Start with a leucine on a helix of our target, a nucleotidyltransferase domain-containing protein from Bacteroidota. Several side chains of our starting nanobody gather around it. The structures and binding outcomes here are all computational predictions, not measured in any experiment.

Here is the target: MLDLHPDHRAEVRRILAERVPGAKAWAFGSRAKGTARRFSDLDLAIDAGSELDLATLADLRHAFQESDLPMSVDLLDLRAVRPPFRRRVQQEQVPI

And the starting nanobody: QVQLVETGGGLVQAGGSLRLSCAASGNTRNIYEMGWFRQAPGKQRELVAAIRKDGSTNYADSVKGRFTISRDNTKGSVYLQMNSLKPEDTAVYYCAAAALDPYGLVKQYWGRGTQVTVSS

Predicted structure:
């Protein structure tokens, strides 16, 4: 179901474990629906138990930018989005 | 598109004060947190202070009690009042903002920075 190379999945999981320990994450969008191309963005939904603060967001973006991942990572904070949009994402999301 | 412009940096003696301002322009209505980072030469950029729409704040331990962040929600401006400045506060100070785009994705924006120099 998840259209993401296992090595890339492992790198995403490593970064999340280091920067937002205990957070839950899912893919959504094209990689969750099986319509992704090689360099399609990774749409990543995160639930850290509370809204991601500015410092954590900076750390995550820096870590993804410095990683060997070949695609851009788009972050969606499940705690920050409006409920109707959150529900739409949750209908299609796949655990990462 | 959000643009952030910092002002108020400069040279000040230890023990002195400065007030930094950050003006946000563009699509600013979905900004949910703004704040200040700083970077000294050879060091990693670090959070100084941040403020959310609801007024809640977060400060680095090294600046608690000396720096105060505030926000003018009507203008979308953020301010950093820096008192009791120390030479260790010398750095480039960057304004940053976190916002949701129309699709709900988190976007982060950075200003170009303003130099603060505290002489002993």
């Amino acid at each position: 179901m998840l259209d993401l190379h296992p090595d890339h999945r492992a790198e995403v999981r490593r970064i999340l474990a280091e920067r937002v320990p205990g957070a839950k994450a899912w893919a959504f969008g094209s990689r969750a629906k099986g319509t992704a191309r090689r360099f399609s963005d990774l749409d990543l939904a995160i639930d850290a138990g509370s809204e991601l603060d500015l410092a954590t967001l900076a750390d995550l973006r820096h870590a993804f930018q410095e990683s060997d991942l070949p695609m851009s990572v788009d972050l969606l904070d499940l705690r920050a989005v409006r409920p109707p949009f959150r529900r739409r994402v949750q209908q299609e999301q796949v655990p990462i | 598109q959000v643009q952030l412009v910092e002002t108020g940096g400069g040279l000040v003696q230890a023990g002195g004060s400065l007030r930094l301002s950050c003006a946000a322009s563009g699509n600013t209505r979905n900004i949910y947190e703004m704040g200040w980072f700083r970077q000294a030469p050879g060091k990693q950029r670090e959070l100084v202070a941040a403020i959310r729409k609801d007024g809640s704040t977060n400060y680095a331990d090294s600046v608690k009690g000396r720096f105060t962040i505030s926000r003018d929600n009507t203008k979308g401006s953020v301010y950093l009042q820096m008192n009791s400045l120390k030479p260790e506060d010398t750095a480039v100070y960057y304004c940053a903002a976190a916002a949701l785009d129309p699709y709900g994705l988190v976007k982060q924006y950075w200003g170009r920075g303003t130099q603060v120099t505290v002489s002993s």

That leucine is target L54. Numbering runs sequentially along each chain, with no antibody scheme. Every swap is in the binder, and each mutant builds on the best so far, the working design.

By the model's reckoning, Y32→D + Y103→M + V106→I is a weaker binder than the starting design. In CDR3, I106 keeps valine's contacts, and M103 only grazes target F85. In CDR1, D32 brings a negative charge near target E51. Repulsion is plausible, but the swaps come together, so we can't assign blame.

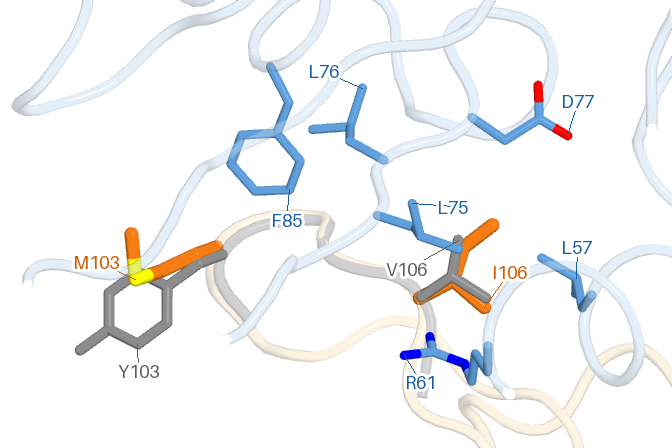
V106→I and Y103→M near target L57, L75 and F85, with old side chains gray, new ones orange and target residues blue. Dashes in these pictures mark polar contacts in a single prediction; the text follows the consensus of the predictions, so the two can differ.

Relative to the working design, A50→V seems, in the model, to strongly disfavor complex formation. This CDR2 alanine just brushes target L54, and with valine the binder can't be placed reliably. Perhaps a branched side chain has no room there.

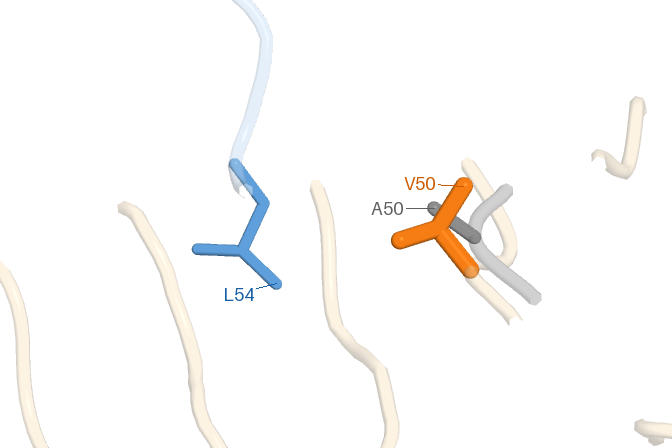
A50→V beside target L54.

The L105→F mutant is a keeper, predicted to bind better. The CDR3 leucine rests against target D74 and L76. Phenylalanine keeps both and reaches F28 and F85, suggesting that its ring fills an aromatic patch more completely. This becomes the working design.

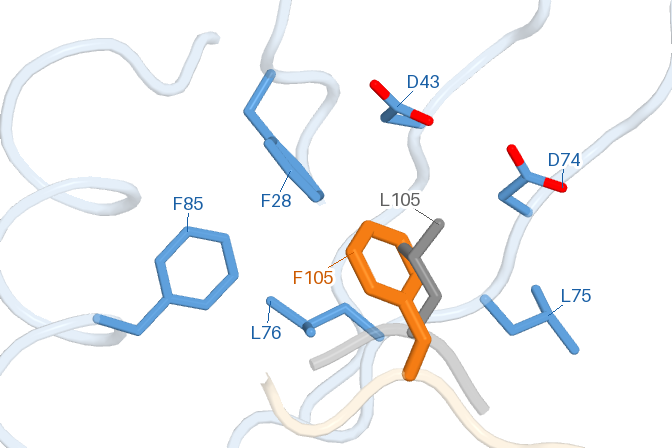
L105→F among target F28, D74, L76 and F85.

With G35→V + A96→M + V106→Y, the predicted grip loosens sharply. Binder G35 and A96 lie against or near target L54, while V106 touches L57 and bonds through its backbone to L75 and R61. All three grow, so crowding is possible, but we have no dependable structure to check.

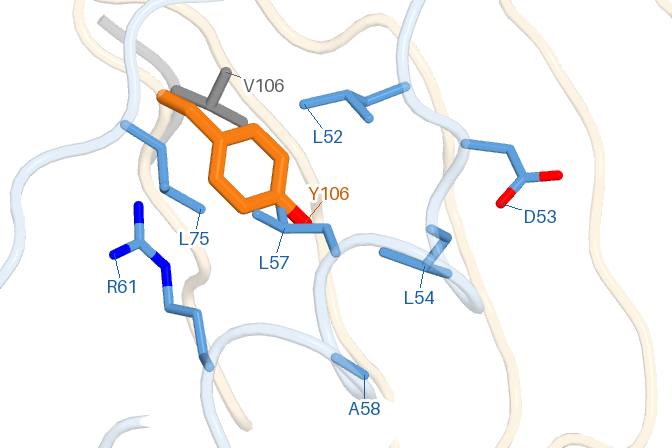
V106→Y, laid onto the earlier design's pose, near target L57, R61 and L75.

G35→Y + L100→F + F105→Y seems to greatly diminish computed affinity. The swaps put a ring near target L54, enlarge the residue touching target A80, and add a hydroxyl at the aromatic patch. The model settles on no convincing arrangement, so the cause stays open.

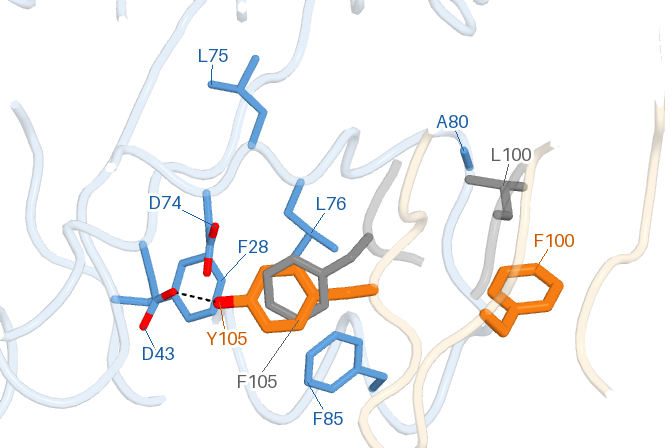
F105→Y and L100→F with target F28, L76, A80 and F85.

Following G104→T, the modeled complex is less stable. This CDR3 glycine makes a backbone hydrogen bond with the backbone of target D77. Threonine loses it and only skims L76, V81 and F85, probably too little in return.

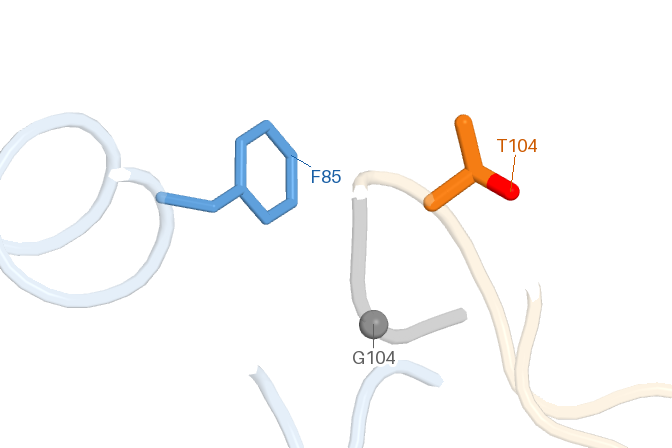
G104→T near target F85, with the old binder laid onto the new pose.

The model rates G104→L + F105→I + V106→P a far weaker binder, and can't position it with confidence. Isoleucine removes the ring from the aromatic patch. Proline lacks an amide hydrogen and could upset the backbone pairing with target L75, though no swap is isolated here.

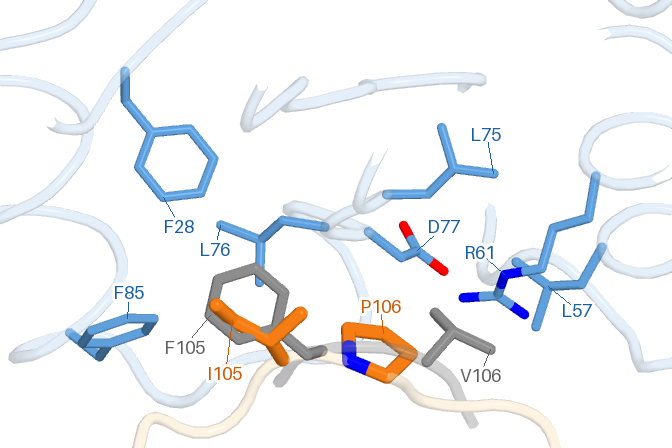
F105→I and V106→P with target F28, L57, L75 and F85.

A96→P + Y103→R + F105→R is predicted to strongly disfavor complex formation. P96 still touches target L54, but R103 only grazes F85, where tyrosine had packed. R105 keeps target F28 and forms salt bridges with D43 and D74, yet gives up L76 and F85. Binder W110 also loses target A58. The new charge pairs apparently don't cover those losses.

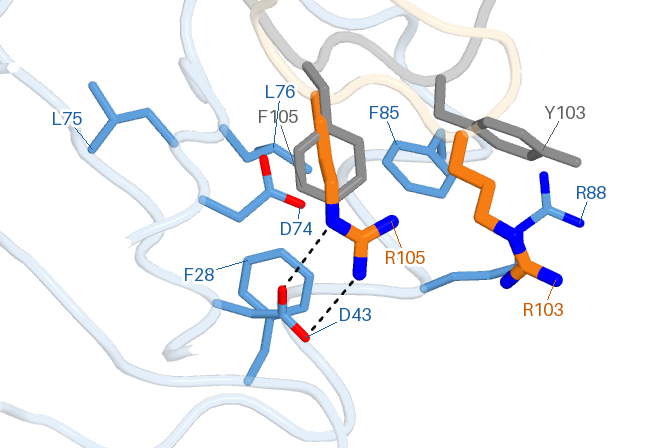
F105→R and Y103→R with target F28, D43, D74 and F85.

The E33→D + A98→L + G104→R mutant is one to drop, expected to bind far worse. Binder E33, in CDR1, lies against target D53 and L54 and hydrogen-bonds to the L54 backbone. Shorter aspartate might not reach, and R104 puts a charge where glycine bonded to target D77. Without a trustworthy structure, these explanations remain guesses.

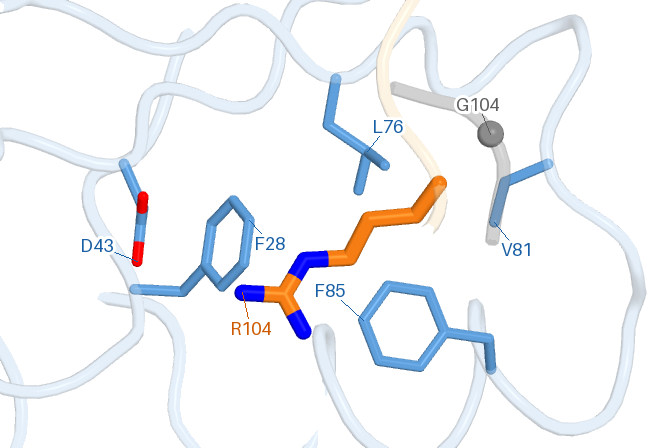
G104→R, laid onto the earlier design's pose, near target L76, V81 and F85.

With F105→R alone, the modeled grip loosens. Arginine gains a salt bridge to target D43 but surrenders the packing against F28, D74, L76 and F85. Despite the nearby acids, this spot appears to prefer a hydrophobic ring.

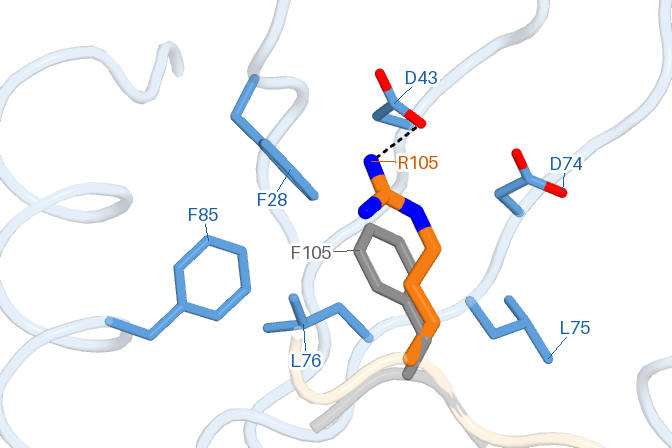
F105→R among target F28, D43, D74, L76 and F85.

T28→I + Y103→R + G104→L seems to enhance predicted affinity, and all three carry forward. Binder position 28 makes no lasting contact either way. R103 trades target F85 for a salt bridge with D43. L104 loses the bond to target D77, as threonine did, but settles against V81 and F85, which may repay the loss. Both CDR3 swaps appeared in losing mutants, so their company evidently matters.

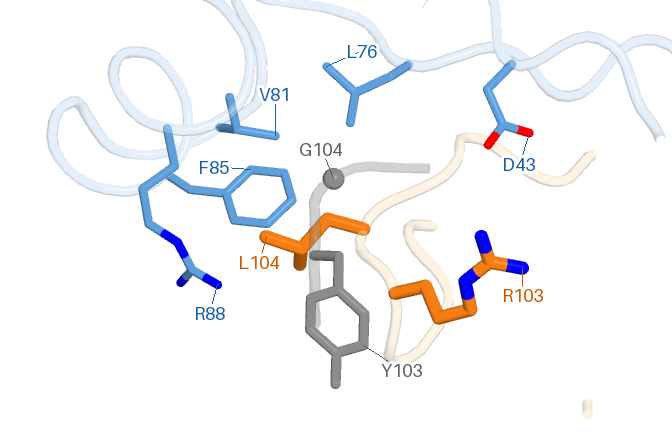
G104→L and Y103→R with target D43, V81 and F85.

Following Q108→V, the computed complex is more stable, and we keep the swap. This CDR3 glutamine touches target L54, L57 and A58, and hydrogen-bonds to the backbone of that helix. Valine retains only L57, so the contacts don't explain the gain. A small nonpolar side chain may simply cost less to bury.

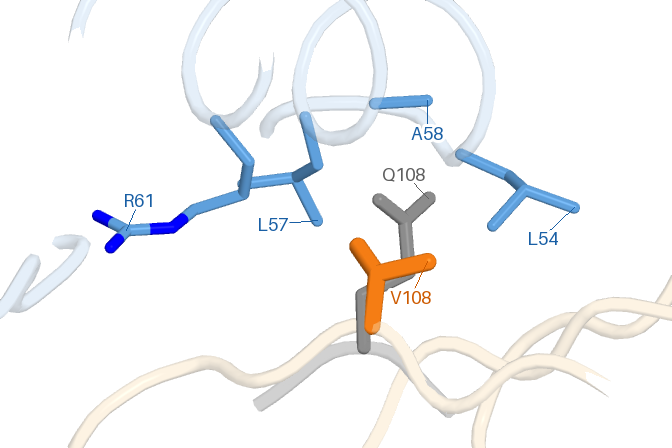
Q108→V facing target L54, L57 and A58.

By the model's reckoning, A98→L binds about as well as the working design. In CDR3, alanine hardly reaches target L54 and L57, whereas leucine presses against both, plus D53. The added contact brings no clear benefit, so alanine stays.

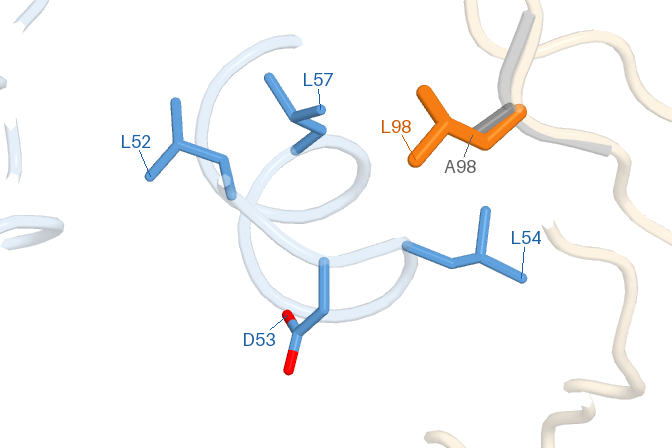
A98→L beside target D53, L54 and L57.

K53→R seems to leave predicted complex formation essentially unaffected. Neither side chain at this CDR2 position holds on to the target. Elsewhere, binder R52 picks up target D53, while binder L104 lets go of target V81. We keep the lysine.

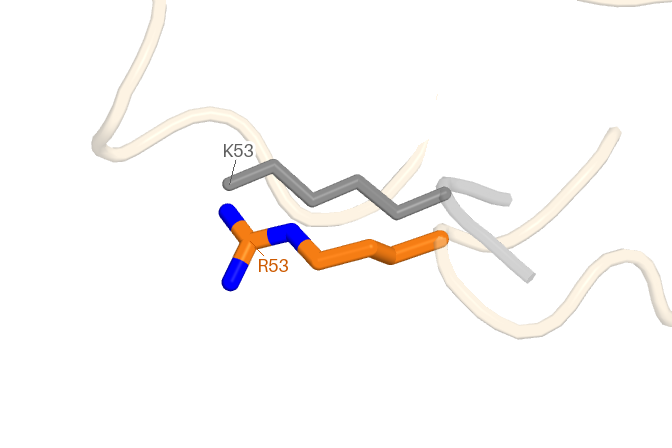
K53→R, with no target residue close enough to draw.

The V108→Y mutant is dropped, with far worse predicted binding. Tyrosine spreads beyond target L57 to L54, A58 and R61, while binder E33 loses target D53. The bulky ring may push the binder out of its seat on the helix, despite touching more of it.

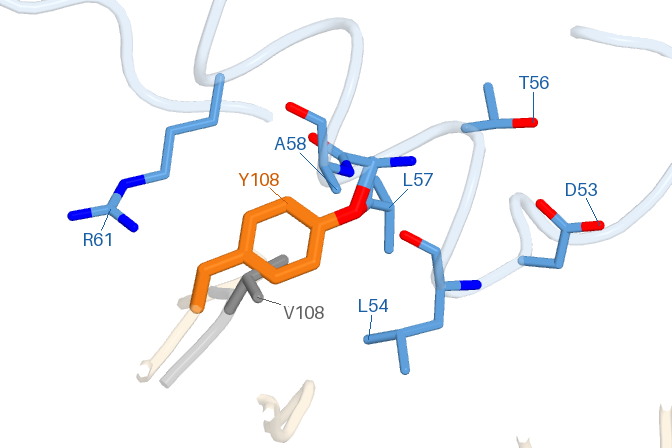
V108→Y against target L54, L57, A58 and R61.

With Y32→L + A98→L + V106→A, the predicted grip tightens, giving a new working design. Position 32 shifts from grazing target L52 and L57 to grazing A80. L98 again meets target D53, L54 and L57, and A106 preserves both the L57 contact and the backbone bond to L75. Binder V108 gains target A58, although binder K107 nears the like charge of target R61. Since L98 alone was neutral, its smaller companions may help it fit, or may help on their own.

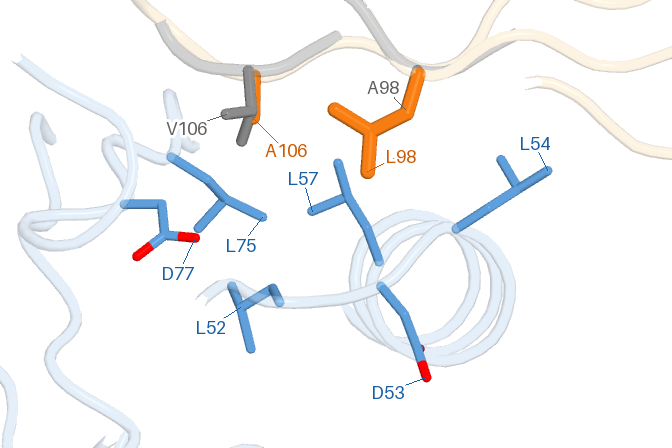
V106→A and A98→L with target D53, L54, L57 and L75.

R103→K + L104→F + A106→R seems to sharply diminish modeled affinity. R103 by now only brushes the target, as does lysine. F104 merely skims target V81 and F85, where leucine sat snugly. R106 gains contacts, including a salt bridge to target E51, but loses the backbone bond to L75. Either loss could matter.

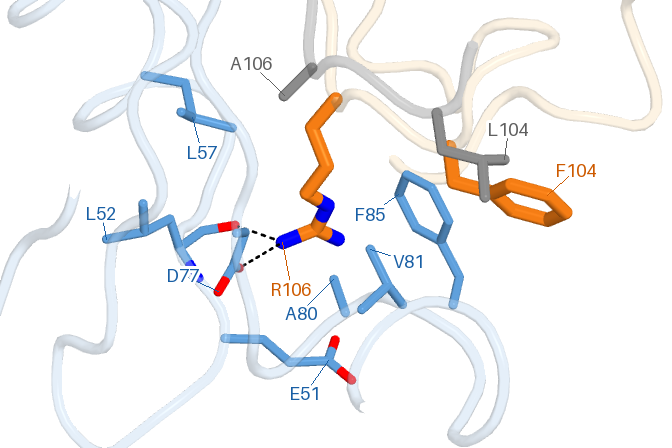
A106→R and L104→F with target E51, L57, V81 and F85.

So the best design overall carries T28→I + Y32→L + A98→L + Y103→R + G104→L + L105→F + V106→A + Q108→V. It is predicted to bind far better than the start, with a confidently modeled interface.

Here is its sequence: QVQLVETGGGLVQAGGSLRLSCAASGNIRNILEMGWFRQAPGKQRELVAAIRKDGSTNYADSVKGRFTISRDNTKGSVYLQMNSLKPEDTAVYYCAALALDPRLFAKVYWGRGTQVTVSS

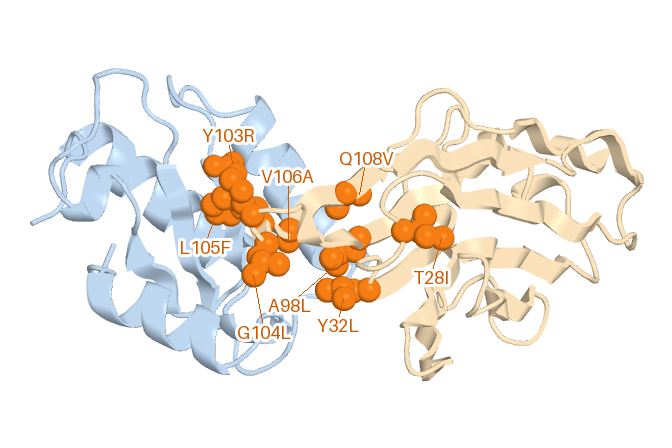
The whole final complex, target pale blue and binder pale orange, with side chains that differ from the start as orange spheres.

What does this target want? The predictions favor a largely hydrophobic cradle for its L54, A55, L57 and A58, built from binder framework residues F37, L47 and W110 and CDR3 residues A96, L98 and V108, with E33 reaching the helix backbone. They favor leucine at 104 against target V81 and F85, phenylalanine at 105 against target F28 and L76, and a small residue at 106 whose backbone pairs with target L75.

They argue against valine at binder position 50, threonine at 104, arginine at 105 and tyrosine at 108. More tentatively, because those swaps come in groups, they disfavor an acid at 32 and bulk at 35 or 106. And they warn against buying a salt bridge at the price of the aromatic packing or that backbone pairing.